The site on this target, a DUF7673 domain-containing protein from Pseudomonadota, mixes tryptophans with acidic side chains and arginines. A binder has to cover the greasy surface without stranding the neighbouring charges away from water.

Target sequence: MIPGTSATTPPQRRPVILHVSFDEAGAAIGRLLAIAMPPTRAAETGASWKVADFLLAWWNGDECGHFPIIHLCNVDAVIAEDMLTIMAYLAQESTTYADAWGYRDAMGDLWVRYRGDPAEAV

Starting nanobody (VHH): EVKLVESGGGLVQPGGSLRLSCAASGFTVSSYSIGWYRQTPGKQRDLVADIFRDGFTAYGDSVKGRFTISRDNTKNTVYLQMNSLKPEDTAVYYCAARKIYDDKGRYWGQGTQVTVSS

Modelled complex:
């Protein structure tokens, strides 16, 4: 027998235990919306824009843009935890959008605020 | 060819109303998301209202409650009903059609002037 040529079993995955309830996912979405939609435009931060990218990419990535995964390294840990909470919920449930929690109008507000096309001046 | 033509602009007193039209040819309006933008000289265009392909509508904070975007598929036209107009609504208004998030993939109309002045 030649050492190092085993093909019997790949390394066992750790169990995915992150069980996220509908209410927990909804609370995470709500916290992220508050970060992306502060009371004034002057209160927006780099985190606000990255959170907006995340939420819009989930809501309608074809029309509303994308979220580069590397941005998880560029937000505070509690923000990244909320993003991961939402992704864990989506991995458990197929085809769920912010609309399911009643956030559809808030997502529309987010879209107009962050994705308005600043078309070139004439 | 895809074409958008805006109309309905003009001069109106504060508190007045106008209805803008965005008539489409070369495509079916229900197959695209349509947004209304406005621009003042020397500034970038701002999105003020948008209607998605599925009919969902979204508005900017400064026009919410005063402006209504709608789509008439039988006339292949998107409308912007503007009520309670203010001097700060004075701008050139443009409609634009899109299928994907891509600046190069948008089709723009020529614009129509709205002037709110006493």
């Amino acid at each position: 027998m030649i050492p190092g040529t085993s093909a019997t079993t790949p390394p066992q995955r750790r169990p995915v235990i992150l069980h996220v309830s509908f209410d927990e996912a909804g609370a995470a979405i709500g916290r992220l919306l508050a970060i992306a939609m502060p009371p004034t435009r002057a209160a927006e931060t780099g985190a606000s824009w990255k959170v907006a990218d995340f939420l819009l990419a989930w809501w309608n990535g074809d029309e509303c843009g994308h979220f580069p995964i590397i941005h998880l390294c560029n937000v505070d840990a509690v923000i990244a935890e909320d993003m991961l909470t939402i992704m864990a919920y989506l991995a458990q449930e197929s085809t769920t959008y912010a609309d399911a929690w009643g956030y559809r109008d808030a997502m529309g507000d987010l879209w107009v605020r962050y994705r308005g096309d600043p078309a070139e001046a004439v | 060819e895809v074409k958008l033509v805006e109309s309905g602009g003009g001069l109106v007193q504060p508190g007045g109303s106008l209805r803008l039209s965005c008539a489409a040819s070369g495509f079916t309006v229900s197959s695209y998301s349509i947004g209304w933008y406005r621009q003042t000289p020397g500034k970038q265009r701002d999105l003020v209202a948008d209607i998605f392909r599925d009919g969902f509508t979204a508005y900017g904070d400064s026009v919410k409650g005063r402006f209504t975007i709608s789509r008439d598929n039988t006339k292949n036209t998107v409308y912007l009903q503007m009520n309670s107009l203010k001097p700060e609504d004075t701008a050139v208004y443009y409609c634009a059609a899109r299928k994907i998030y891509d600046d190069k993939g948008r089709y723009w109309g020529q614009g129509t002037q709205v002037t709110v002045s006493s």

All structures and binding outcomes here are computed, not measured in the lab. Numbering runs sequentially along each chain rather than by an antibody scheme. Each mutant is made from the running best, initially the starting nanobody.

## Mutant 1: S33V, Y101F

Binder S33 in CDR1 hydrogen-bonds to target E63, while Y101 in CDR3 lies against target E63, C64, G65, W111 and R115. By the model's reckoning, this mutant binds far more weakly than the running best. No reliable pose emerges, and either lost hydroxyl could be responsible.

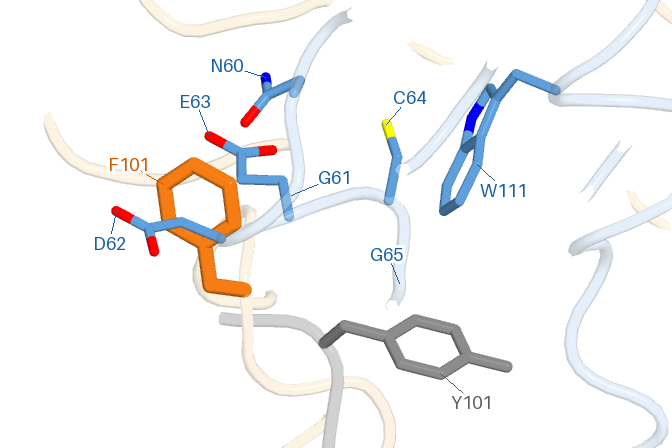
Y101F on the earlier pose near target E63 and W111, with the old side chain gray, the new orange and target residues blue. These views use one predicted model apiece and draw its polar contacts as dashes; some don't hold up in repeat predictions, and the text doesn't count them.

## Mutant 2: D54G, A58L

In CDR2, D54 forms a salt bridge with target R104, and A58 rests on target G108. The predicted hold is far looser. The binder cannot be placed with confidence; the lost charge pair or crowding by leucine may be why.

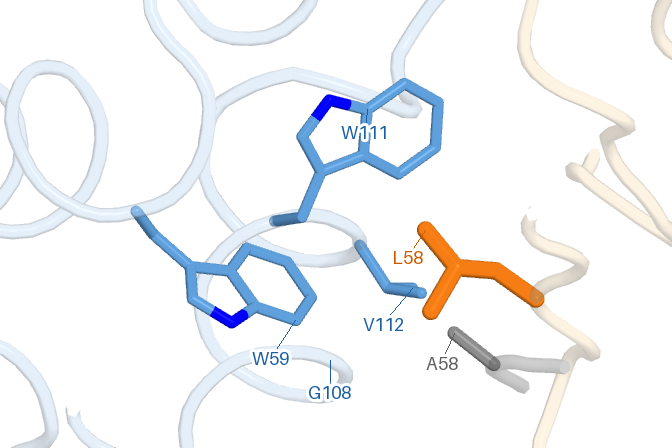
A58L beside target G108, W111 and V112.

## Mutant 3: D50P, Y101T

D50 in CDR2 hydrogen-bonds to target W111, which binder Y101 also touches. The mutant is expected to engage far less strongly than the running best. Its pose is uncertain. Proline may distort the strand, and threonine covers less surface than tyrosine.

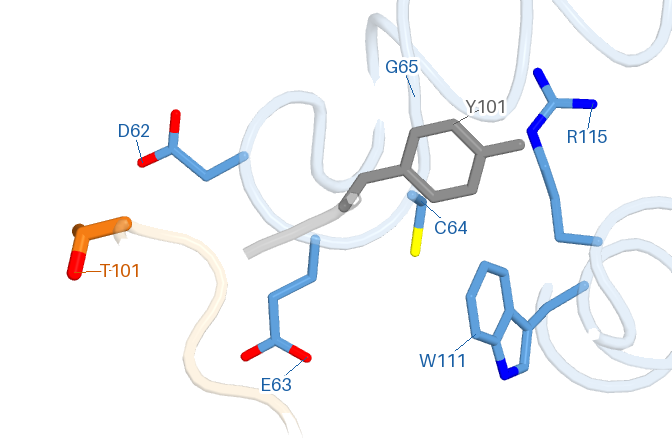
Y101T on the earlier pose, near target W111 and R115.

## Mutant 4: R98F, Y101N

R98 in CDR3 pairs with target E63 and, like binder Y101, leans on target W111. The model makes this a much weaker binder. It finds no dependable placement, plausibly because a salt bridge and the tyrosine's packing go together.

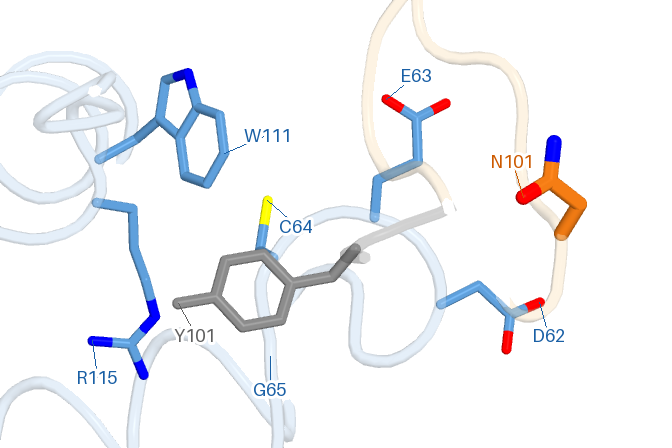
Y101N on the earlier pose, near target E63 and W111.

## Mutant 5: F52Y, K99H

F52 in CDR2 nestles against target W59, C64 and W111; K99 in CDR3 only grazes target E63. The computed grip is far looser. No pose is trustworthy, but an added hydroxyl may suit that nonpolar patch poorly.

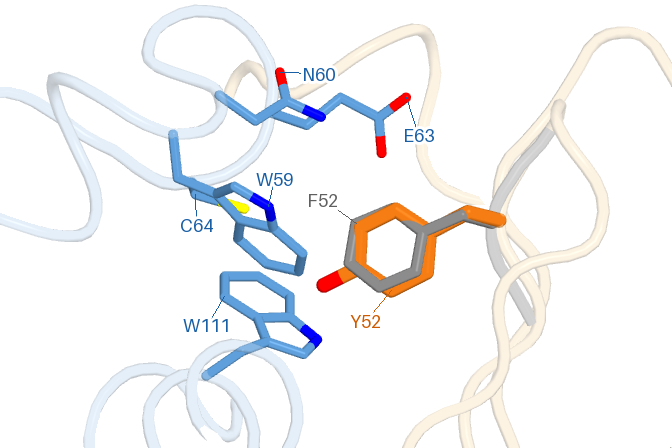
F52Y on the earlier pose, among target W59, C64 and W111.

## Mutant 6: F52Y, I100D

The same ring substitution now accompanies one at I100 in CDR3, which brushes target D62 and E63. Predicted engagement falls far below the running best. The pose is again unresolved. Besides the hydroxyl, an aspartate near two target acids could be costly.

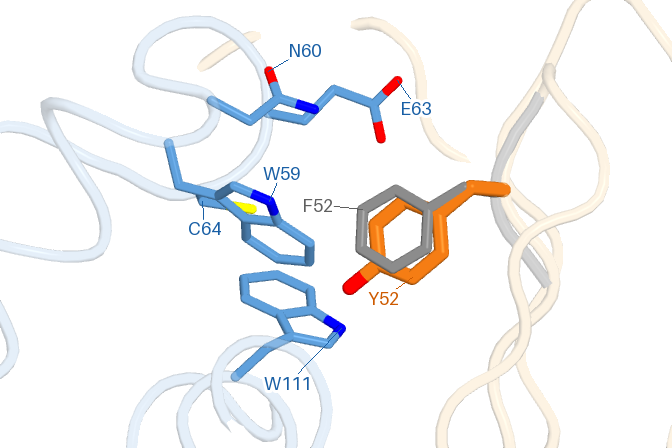
F52Y on the earlier pose, near target W59, N60 and E63.

## Mutant 7: D54S, Y101R

These substitutions replace the acid paired with target R104 and the ring lying against target W111 and R115. As modelled, the mutant is a far weaker binder. It has no convincing pose; the salt bridge is forfeited, and arginine may repel target R115.

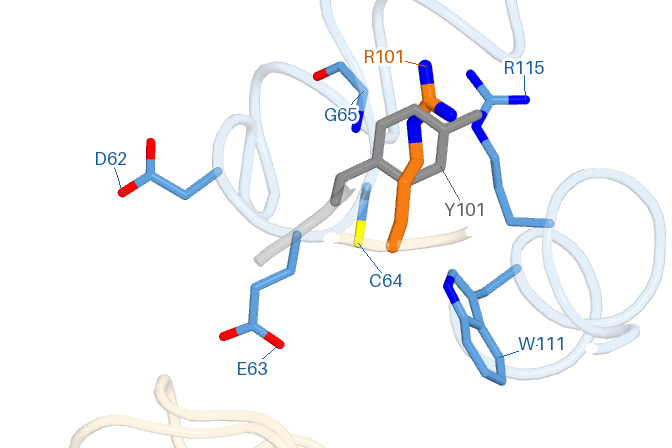
Y101R near target E63, W111 and R115.

## Mutant 8: S33G, R53K

Both old residues hold target E63, S33 by a hydrogen bond and R53 in CDR2 by a salt bridge. The predicted hold is tighter, and this mutant replaces the starting nanobody as the running best.

The pose shifts. K53 lies against target E63 with a backbone hydrogen bond, while G33 hardly reaches it. Binder A58 moves from target G108 to W111, D50 loses its hydrogen bond and D54 its salt bridge. The smaller side chains may let the binder reseat, though neither substitution can be credited alone.

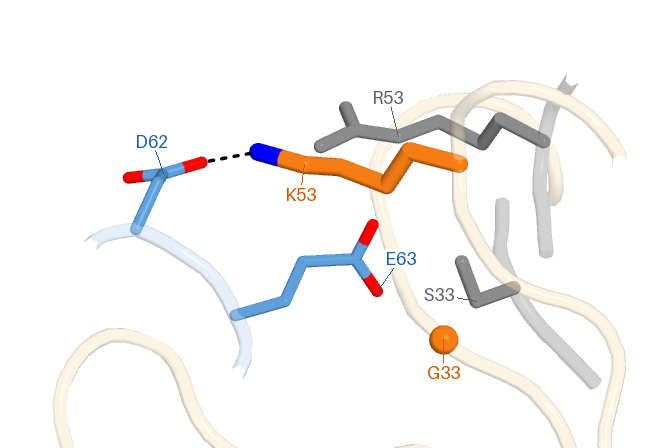
R53K and S33G beside target D62 and E63.

## Mutant 9: D54S, T57L

Binder D54 now sits close to the like charge of target E63, and T57 in CDR2 has no lasting contact. The mutant is predicted to engage more strongly, and both substitutions carry forward.

S54 makes a backbone hydrogen bond to target E63, while L57 stays out of steady contact. Relief of repulsion is the likely gain. Mutants 2 and 7 also remove this acid, but with other companion substitutions and from a pose where it has a salt bridge.

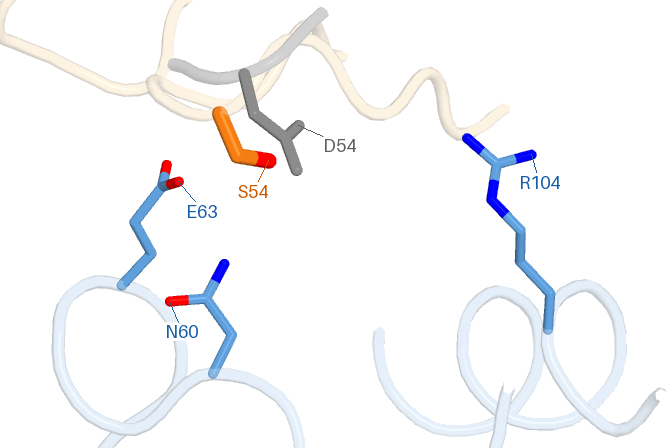
D54S near target N60, E63 and R104.

## Mutant 10: D50Y, I100S

Binder D50 rests on target W111 without its former hydrogen bond, and I100 has no steady partner. The model reckons this a stronger binder, so it becomes the running best.

Y50 meets target W111 and S100 meets target D62. Binder Y101 gains a backbone hydrogen bond with target D62 and contact with E63 and R115, although binder S54 and R98 lose hydrogen bonds. A ring probably suits tryptophan better than a carboxylate does, and serine may help CDR3 settle beside the acids.

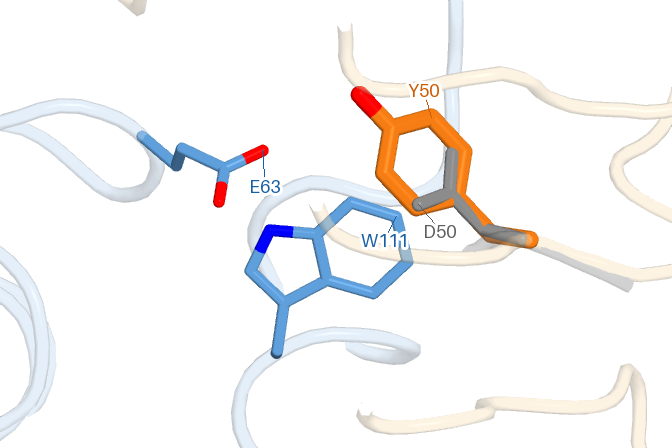
D50Y beside target W111 and E63.

## Mutant 11: G33R, Y50L

Binder G33 skims target E63, and Y50 covers target W111. The computed hold is much looser. No pose is reliable; arginine may not fit despite its complementary charge, and leucine gives up the aromatic face.

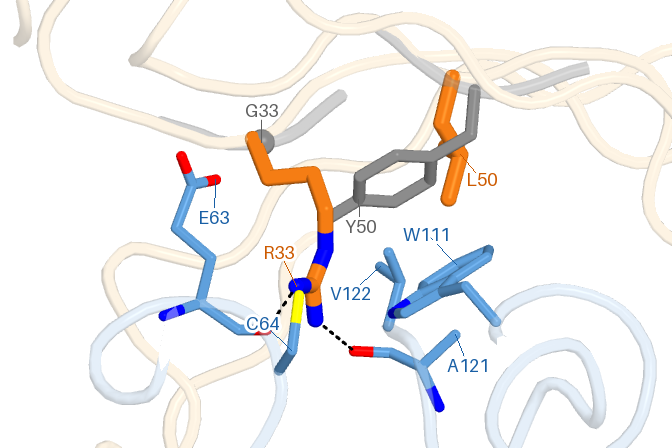
G33R and Y50L near target E63, C64 and W111.

## Mutant 12: Y59L, D102S

Y59 in CDR2 grazes target V112, while D102 in CDR3 touches and hydrogen-bonds to target H66. Expected engagement is weaker than for the running best. L59 keeps the faint contact but S102 loses its partner, which points to the missing aspartate.

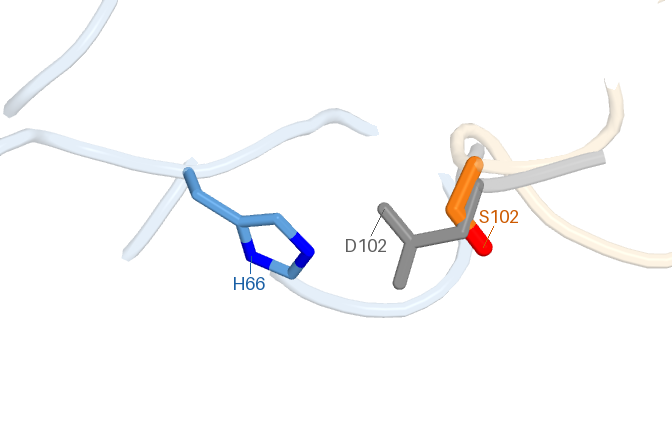
D102S beside target H66.

## Mutant 13: F56E, Y101D

F56 in CDR2 spans target W59, R104 and G108, and binder Y101 runs along target D62 to G65. By prediction, this is a far weaker binder. It has no settled pose, probably because two packing rings become acids near an already acidic stretch.

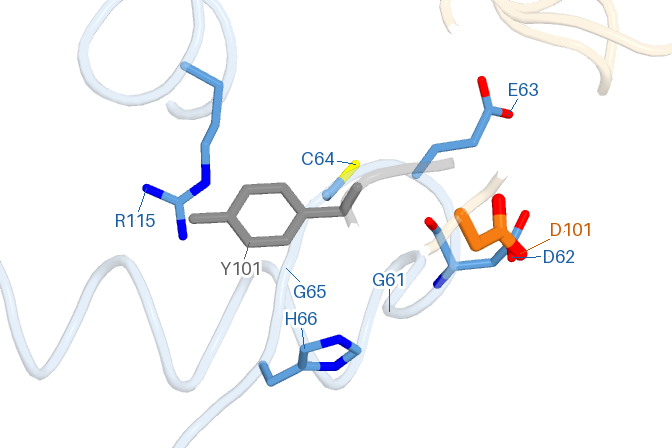
Y101D on the earlier pose, near target D62, E63 and R115.

## Mutant 14: Y50H, F52Y

Both old rings touch target W111, and F52 also meets target E63 and C64. The modelled grip is far looser. Yet both new rings keep those contacts, Y52 adds target W59, and binder F56 slips off target G108. These contacts do not explain so large a drop.

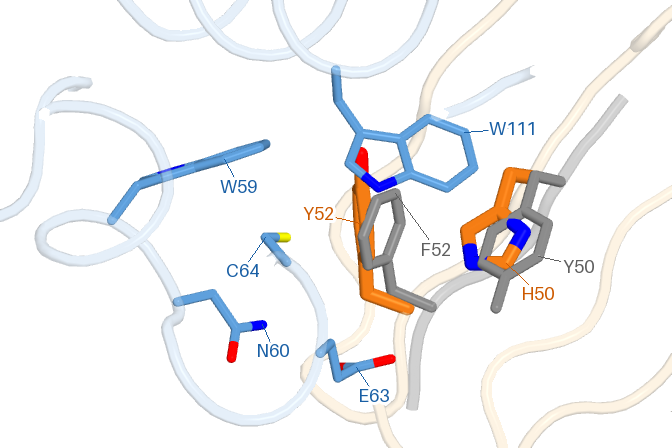
F52Y and Y50H among target W59, C64 and W111.

## Mutant 15: Y50D, Y101F

Binder Y50 sits on target W111, while Y101 bonds backbone to backbone with target D62. The mutant is predicted to engage less strongly. D50 still touches the tryptophan, but F101 retains only target C64 and G65, and binder D102 releases target H66. The Y101 hydroxyl may help position CDR3, though the reversion at 50 could also be responsible.

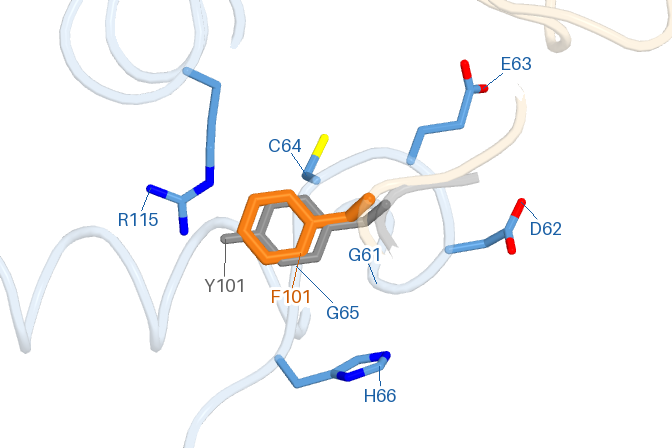
Y101F near target D62, C64 and G65.

## Mutant 16: F56N, R106M

Binder F56 covers target W59, R104 and G108; R106 in CDR3 rests on target P118. The model rates this about as good a binder as the running best, which stays unchanged.

N56 hydrogen-bonds to target N60, D99 and R104, and M106 pairs its backbone with target E120 and V122. New polar bonds may offset the lost ring.

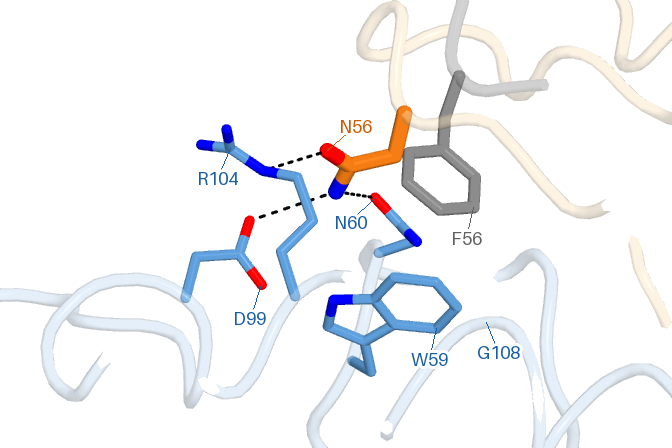
F56N among target W59, N60, D99 and R104.

## Mutant 17: F52Y, D102G

Binder F52 contacts target E63, C64 and W111, and D102 holds target H66. The predicted hold is far looser. No credible pose appears; the cost of burying a hydroxyl may compound a lost hydrogen bond.

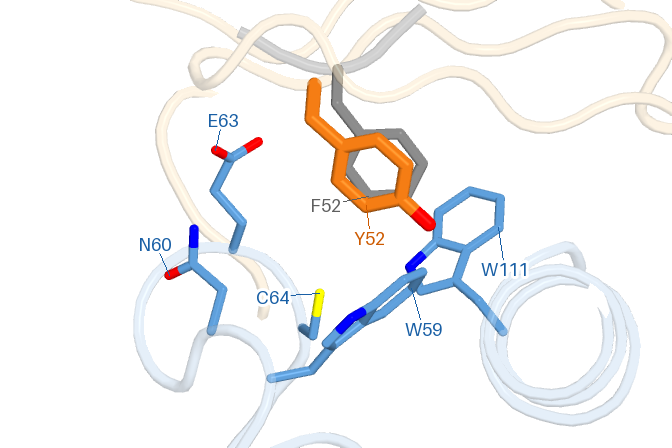
F52Y near target E63, C64 and W111.

## The resulting design

Mutant 10 is the overall best, carrying S33G, D50Y, R53K, D54S, T57L and I100S. It is predicted to bind far better than the start, with a confidently modelled interface.

Final sequence: EVKLVESGGGLVQPGGSLRLSCAASGFTVSSYGIGWYRQTPGKQRDLVAYIFKSGFLAYGDSVKGRFTISRDNTKNTVYLQMNSLKPEDTAVYYCAARKSYDDKGRYWGQGTQVTVSS

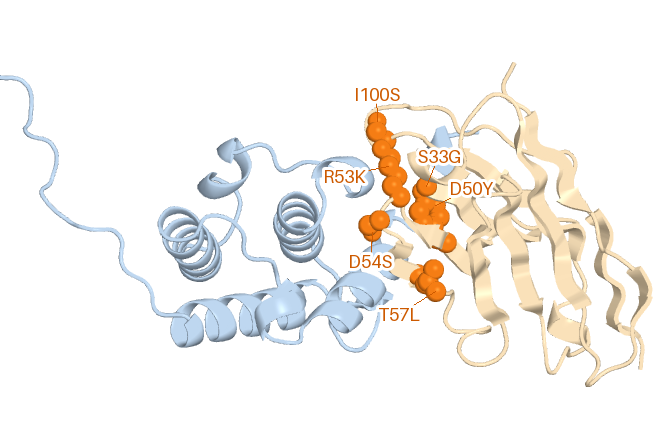
The whole final complex, target pale blue and binder pale orange, with side chains that differ from the start as orange spheres.

The predictions favor nonpolar cover for target W111, supplied by binder L47, Y50, F52 and A58. Along target D62 to H66 they favor tyrosine at binder 101, aspartate at 102 and a small polar residue at 100. Near the target's acids, the preferred binder combination is glycine at 33, neutral serine at 54 and lysine at 53, which pairs with target D62. At the rim, binder K64 pairs with target D109, and binder Y37, R106 and W108 gather on target P118. Binder position 56 appears to accept either a ring or a hydrogen-bonding amide.

The predictions disfavor every mutant that carries F52Y or replaces Y101. They also argue against bulk at binder 33 and acids close to target D62 and E63. Because substitutions always come in pairs here, each single-position preference remains an inference.